The target is a dehydrogenase from Desulfurella, or possibly one domain of it, and the binder is a nanobody (VHH).

Target sequence: MQTFDITKIINQNAQELENTMKTVFEALLSMTDEEKFNNLKNLIMEVAKNATDDQYVKLCKVNLKLASNLDKETLKAFLKLRMSVSSALPQELAQKDSMLLKQALDESDKSIKQKIEAAM

Starting nanobody: QVQLQESGGGLVQPGGSLRLSCAASGSISSLNVMGWYRQPPGKQREWVATITSDGSTNYADSVKGRFAISRDNAKNTVYLQMNDLKPEDTAVYYCNAWRGFRASWGQGTQVTVSS

Co-folded model of the target and the binder:
């Protein structure tokens, strides 16, 4: 379950994408810390390679929604992981990731945004 | 936006060691992630190491086992201890920091490894 079809994922509608990303979250949460970091970094690199900015933001918004359903401690741990992966991307991609994540957060429902910001 | 200032670079022989420092303008306890990048001559910046607010670390394969990242919240400083330096480690080293989804970079410090 560590290999995901990125081309299929980035082209899914919001409902399909939410269901797929629940599976991805479950797989990530079951991994060791080193596996989580490496697998998430590889996934983000593949998404960036294949997705438009709009598809990237759509995916980020779905992931923020799903993360907002995690308990507070799990959410904090996930956000630290996500930011540590962002900081380990090639420079141009890290800057793009930062910008598009912020856009996704700003476009998310107010309750989701508030919960994510509180856990940072 | 946090401001970052690197120091500790210099000229060193192969096999030598250097310790880089990155001082932040304000408390680093509120910074979620800090790290180091480097830019070799004529190449793009590449990731070197990352440390989270709770002390978790990750390293690029090329430096694993030779470099160690650490943070001192009381001094608002992150360090990069570089051991067993090689000519390919020659680069400008940049500190970075993440607060939420916002990233900041320092101005860089030159490290030159030459016999």
């Amino acid at each position: 379950m560590q290999t995901f079809d990125i081309t299929k994922i980035i082209n899914q509608n919001a409902q399909e994408l939410e269901n797929t990303m629940k599976t991805v979250f479950e797989a990530l949460l079951s991994m060791t810390d080193e596996e989580k970091f490496n697998n998430l970094k590889n996934l983000i690199m593949e998404v960036a390679k294949n997705a438009t900015d709009d598809q990237y933001v759509k995916l980020c918004k779905v992931n923020l929604k799903l993360a907002s359903n995690l308990d507070k401690e799990t959410l904090k741990a996930f956000l630290k992981l996500r930011m540590s992966v962002s900081s380990a991307l090639p420079q141009e991609l890290a800057q793009k990731d930062s910008m598009l994540l912020k856009q996704a957060l700003d476009e998310s429902d107010k309750s989701i945004k508030q919960k994510i910001e509180a856990a940072m | 936006q946090v401001q970052l200032q690197e120091s500790g670079g210099g000229l060193v022989q192969p096999g030598g060691s250097l310790r880089l420092s990155c001082a932040a303008s304000g408390s680093i306890s509120s910074l979620n992630v800090m790290g180091w990048y480097r830019q070799p001559p004529g190449k793009q910046r590449e990731w070197v190491a990352t440390i989270t607010s709770d002390g978790s670390t990750n390293y690029a394969d090329s430096v694993k086992g030779r470099f160690a990242i650490s943070r001192d919240n009381a001094k608002n400083t992150v360090y990069l201890q570089m051991n067993d330096l090689k000519p390919e480690d020659t680069a400008v080293y940049y500190c970075n920091a993440w607060r939420g989804f916002r990233a900041s970079w320092g101005q860089g410090t030159q490290v030159t490894v030459s016999s």

Residues are numbered sequentially along each chain, not by an antibody scheme. All structures here are computed, as is every verdict on whether a change strengthens, weakens or maintains binding.

The starting design lies against a largely helical surface. In CDR3, binder F101 sits among target L64, M83, L101, K102, L105 and M120, while binder W98 rests on target S86, S87 and S98. CDR1 touches target M83 and S84, and CDR2 reaches target F37, K80, S84 and S87. The framework takes part too, with binder Y37, R45, W47 and W105 covering much of the target stretch from S87 to Q95.

Each variant makes swaps in the baseline, the best design so far, and is compared with it.

## Variant 1: F101H

Binder F101 fills a mostly hydrophobic pocket, and its backbone hydrogen-bonds to target S98. What happens with histidine there?

Result: The variant is far inferior by the score, and no reliable pose emerges. Histidine keeps a ring but adds polar nitrogens, which probably suit the pocket's leucines and methionines poorly.

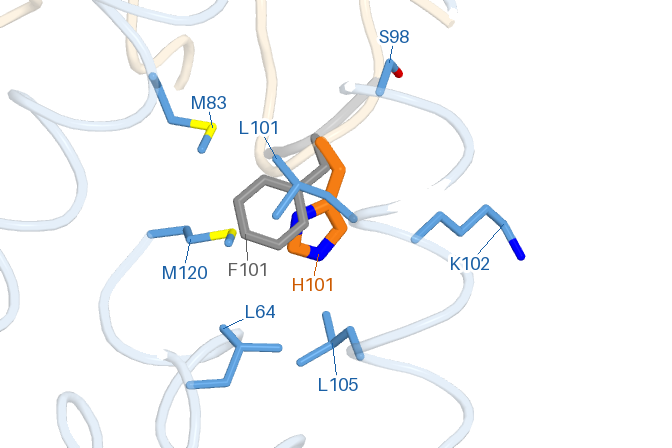
F101H beside target L64, M83, L101 and L105, with the old side chain gray, the new one orange and target residues blue. Here and below, any dashes link polar atoms that lie close in one sampled model; a bond that most other predictions lack is treated as absent in the text.

## Variant 2: S53G+N58R

In CDR2, binder S53 grazes target K80, and binder N58 rests on target F37. How do glycine and arginine compare?

Result: By the score this pair is far superior, and it becomes the baseline. Binder R58 still leans on target F37 and adds a salt bridge to target E34, while binder G53 makes no steady contact. Binder T52 and S56 now engage target K80, and binder V33 and T50 leave target S84. The charge pairing is a plausible cause, but this variant cannot separate the swaps.

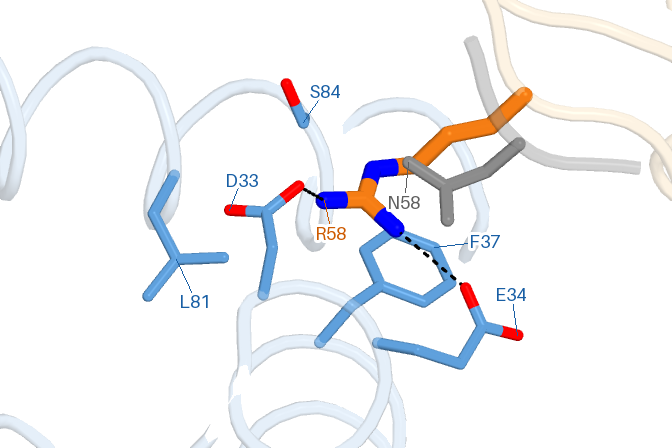
N58R with target D33, E34 and F37.

## Variant 3: R58N

Binder R58 touches target E34 and F37. What does returning to asparagine do while binder G53 stays?

Result: It leaves the design far inferior by the score. Contact with target F37 survives, but the salt bridge goes, as does the hydrogen bond from binder S56 to target K80. This isolates arginine as valuable, probably because its long, positive side chain reaches an acidic patch.

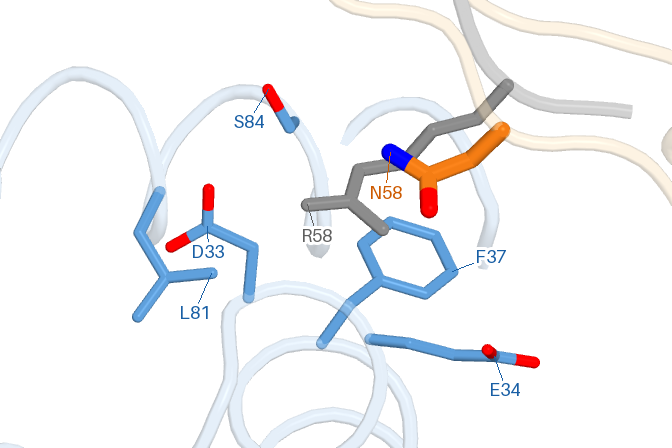
R58N with target D33, E34 and F37.

## Variant 4: V33Y+T52Y

Binder V33 in CDR1 lies against target M83 and S87, and binder T52 in CDR2 against target K80. How do two tyrosines fare?

Result: The score rates them far inferior, and the complex cannot be placed with confidence. Two large rings may crowd the target helix, though either swap could be responsible.

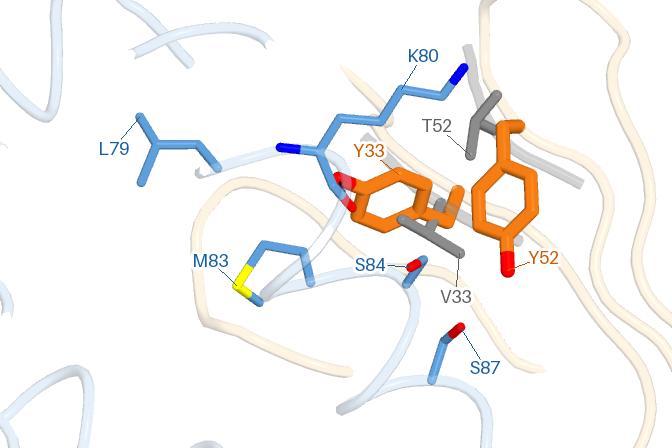
V33Y+T52Y near target K80, M83, S84 and S87.

## Variant 5: G100Y+R102K

In CDR3, binder G100 brushes target M83 and M120, and binder R102 sits near the like charge of target K102. What follows from changing both?

Result: No dependable pose is found, and the variant is far inferior by the score. Lysine leaves the charge repulsion in place, and tyrosine may be too bulky for a glycine site. Their effects cannot be told apart.

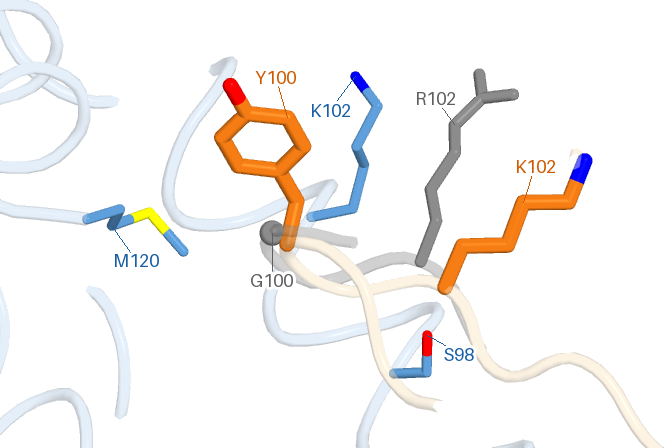
G100Y+R102K near target S98, K102 and M120.

## Variant 6: G100S

Binder G100 has only glancing contact with target M83 and M120. What does a small side chain do here?

Result: Serine is inferior by the score. It brushes the same methionines, while binder Y37 loses its packing on target Q91. The local contacts do not explain the decline; the loop may need glycine's backbone freedom.

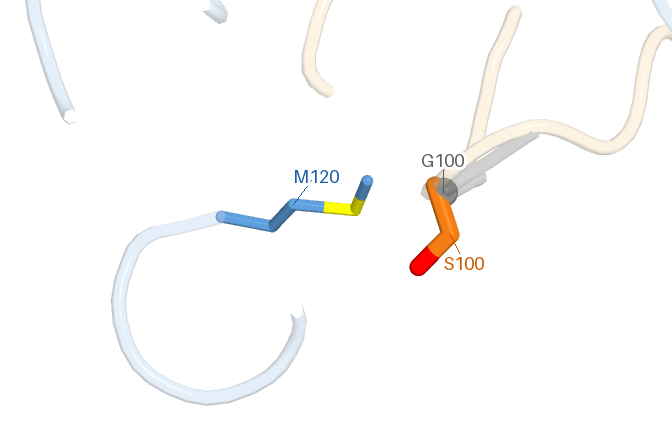
G100S beside target M120.

## Variant 7: R58I+F101L

Binder R58 meets target E34 and F37, and binder F101 occupies the pocket. How do aliphatic side chains serve at both sites?

Result: This combination proves far inferior by the score, with no trustworthy pose. Isoleucine gives up the positive charge, and leucine fills less space than phenylalanine. Both may cost something, so leucine cannot be judged alone.

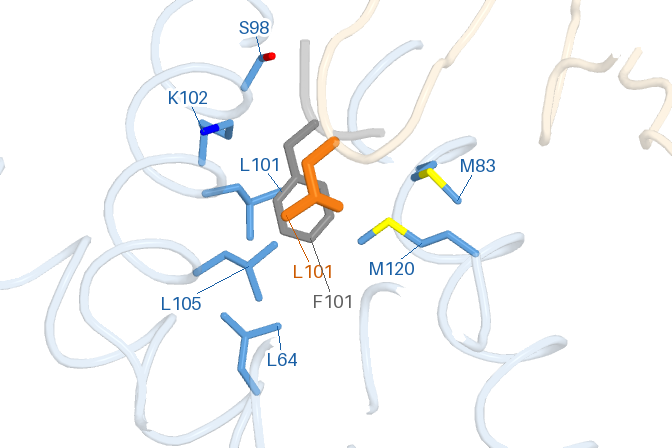
F101L among target L64, M83, L101, L105 and M120.

## Variant 8: F101Y

The ring of binder F101 contacts target L64, M83, L101 and their neighbors. What difference does a hydroxyl make?

Result: Tyrosine is far inferior by the score and yields no convincing pose. As with histidine, the likely trouble is a polar group in a greasy pocket, perhaps compounded by extra length.

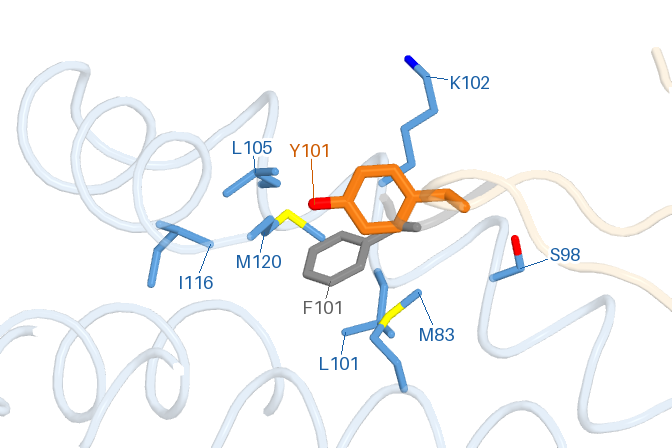
F101Y among target M83, L101, L105, I116 and M120.

## Variant 9: T52R+N96D

Binder T52 rests on target K80, and binder N96 in CDR3 just reaches target S87. What comes of introducing two charges?

Result: The score puts the variant far below the baseline, and its pose is uncertain. Arginine may be repelled by target K80, and aspartate may be buried without a partner, but neither is tested alone.

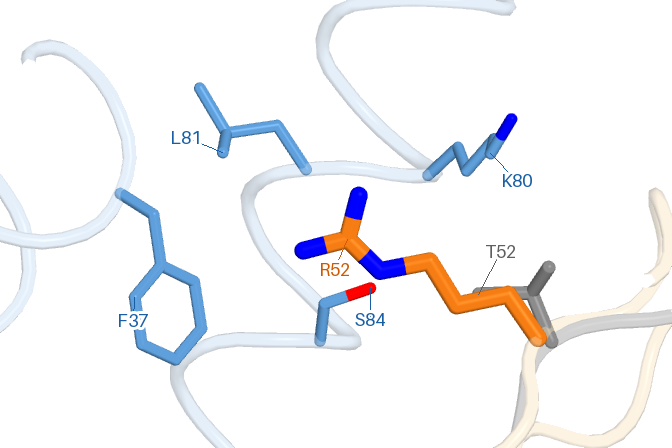
T52R near target F37, K80, L81 and S84, with the variant laid onto the earlier design's pose.

## Variant 10: N32F+T52N

Binder N32 in CDR1 skims target M120, while binder T52 contacts target K80. How do phenylalanine and asparagine perform?

Result: Together they are far inferior by the score, and no clear pose forms. The ring may not fit, or asparagine may lose threonine's packing. Each swap at binder T52 has come with another, so its own importance remains unsettled.

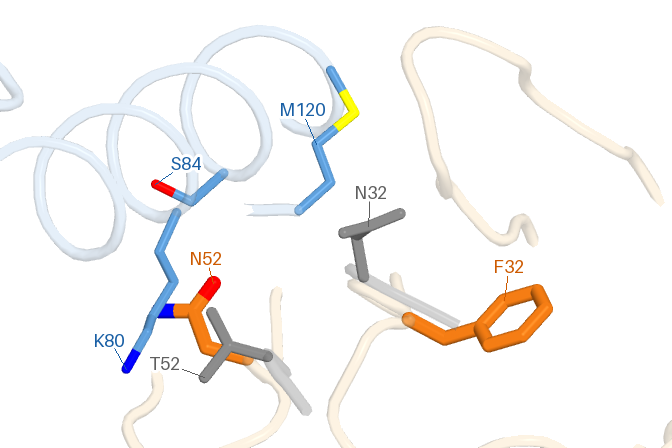
N32F+T52N near target K80, S84 and M120.

## Variant 11: R102D

Binder R102 lies close to target K102, and both are positive. What is the effect of reversing the binder's charge?

Result: Aspartate is superior by the score and joins S53G+N58R in the baseline. Binder D102 packs against target K102 and forms a salt bridge with it. Turning repulsion into attraction is the likely reason.

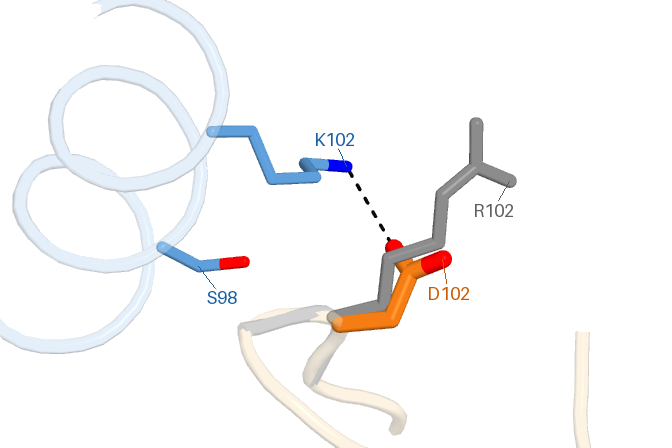
R102D with target S98 and K102.

## Variant 12: F101V

Binder F101 spans the pocket, including target L64 and L105. How does the smaller valine compare?

Result: By the score it is inferior. Binder V101 keeps the backbone hydrogen bond and touches target M83, L101, K102 and M120, but no longer reaches target L64 or L105. Binder Y37 also leaves target P90. Valine seems to match the pocket's chemistry while underfilling it.

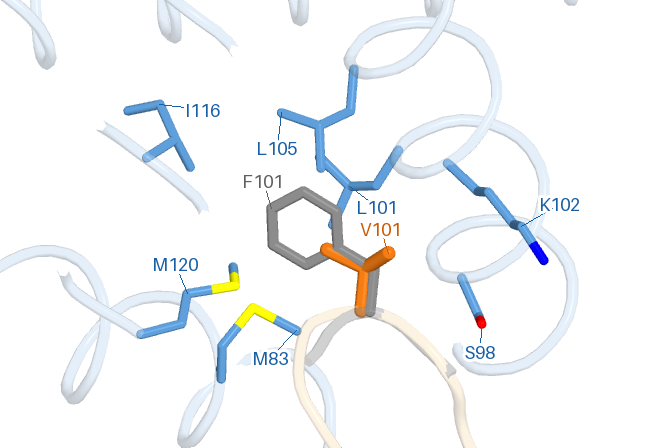
F101V among target M83, L101, L105 and M120.

## Variant 13: D54N+A103G

Binder D54 in CDR2 forms a salt bridge with target K80, and the backbone of binder A103 in CDR3 hydrogen-bonds to target S98. What do these modest chemical changes bring?

Result: They give a design far inferior by the score, with no settled pose. Asparagine cannot form the salt bridge, and glycine may loosen CDR3. Either or both could matter.

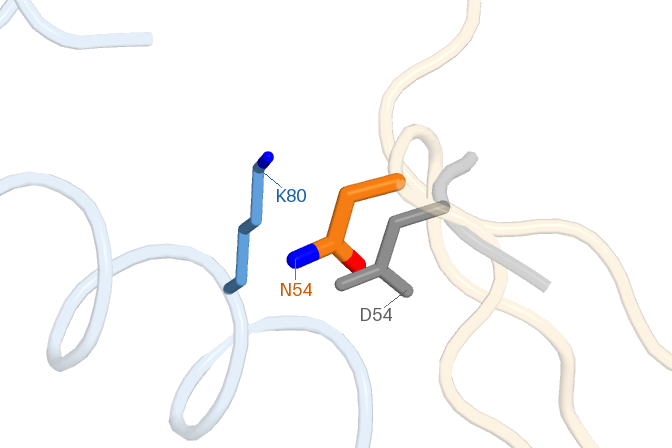
D54N beside target K80.

## Variant 14: V33F+F101V

Binder V33 touches target M83 and S87, and binder F101 sits in the pocket. What if the two trade side chains?

Result: The exchange is inferior by the score. Binder F33 adds contacts with target K80 and S84, but binder D54 loses its packing on target K80. Binder V101 reaches target L105 this time, yet still misses target L64. The outcome resembles F101V alone, suggesting that a ring can fit at binder position 33 without making up for the emptier pocket.

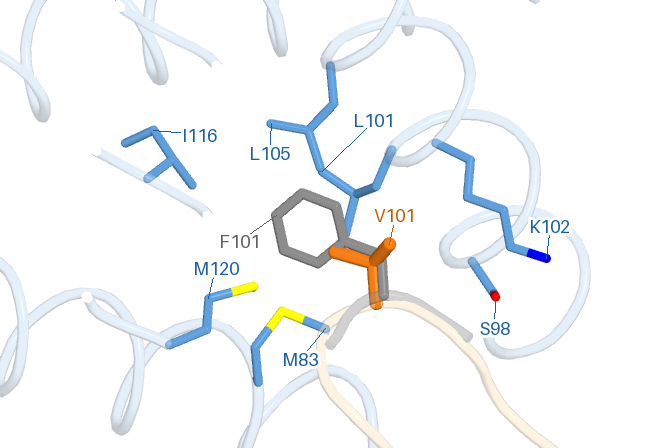
F101V among target M83, L101, L105 and M120.

## Variant 15: R58K

In the current baseline, binder R58 rests on target F37, though its earlier salt bridge is not seen. How does lysine compare?

Result: The two are about level by the score, so arginine stays. Binder K58 keeps the contact with target F37 and forms salt bridges with target D33 and E34. Binder W47 gains target F37, while binder Y37 loses target P90. A long, positive side chain appears to matter more than any particular bridge.

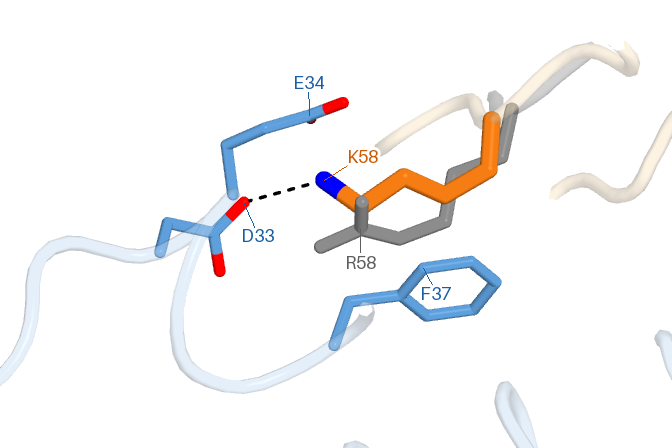
R58K with target D33, E34 and F37.

## Variant 16: N32Y

Binder N32 makes only faint contact with target M120. What does tyrosine do in its place?

Result: The score finds it far inferior. Binder Y32 has no steady target contact, and the interface shifts. Binder V33 trades target S87 for S84, binder Y37 stops packing on target Q91, and binder A103 loses its hydrogen bond to target S98. New contacts from binder T50 and R58 do not compensate. The ring may disturb how the loops sit, which would also fit the variant containing N32F.

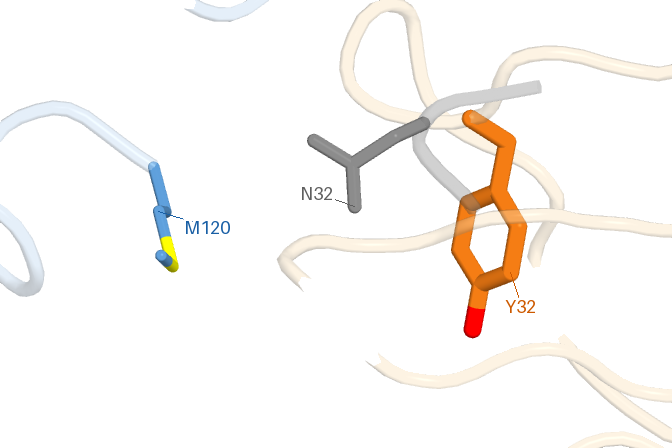
N32Y near target M120.

## What this target wants

The best design overall carries S53G+N58R+R102D. It is far superior to the start by the score, and its interface is predicted with confidence.

Final sequence: QVQLQESGGGLVQPGGSLRLSCAASGSISSLNVMGWYRQPPGKQREWVATITGDGSTRYADSVKGRFAISRDNAKNTVYLQMNDLKPEDTAVYYCNAWRGFDASWGQGTQVTVSS

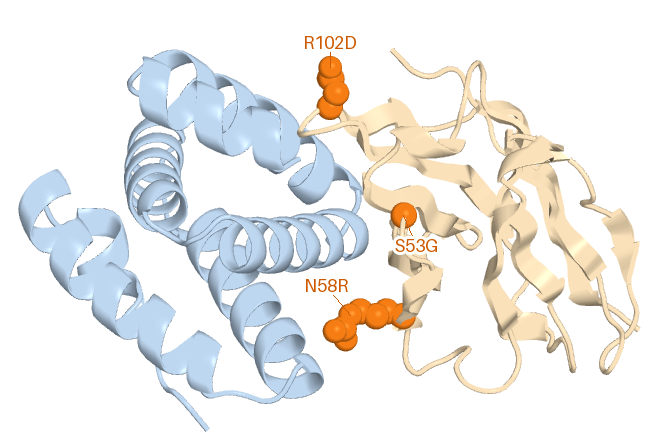
The whole final complex, with the target pale blue, the binder pale orange and side chains that differ from the start as orange spheres.

The predictions favor a large, nonpolar side chain at binder position 101, filling the pocket around target L64, M83, L101, L105 and M120. Phenylalanine does best among those tried. Valine costs some predicted binding, and histidine or tyrosine costs much more.

Around that pocket they favor complementary charges: arginine or lysine at binder position 58, over target F37 and near target D33 and E34, and aspartate at binder position 102, facing target K102. Binder D54 pairs similarly with target K80, although its contribution is never isolated.

Binder W98 and framework residues Y37, R45, W47 and W105 supply broad contact from target S86 to S98, and binder T50 hydrogen-bonds to target S87. None of these is varied, so only the modelled structure argues for keeping them.

Finally, the predictions favor keeping glycine at binder position 100 and, less certainly, threonine at 52. They weigh against an aromatic ring at binder position 32, polar groups in the pocket, and a positive charge facing target K102.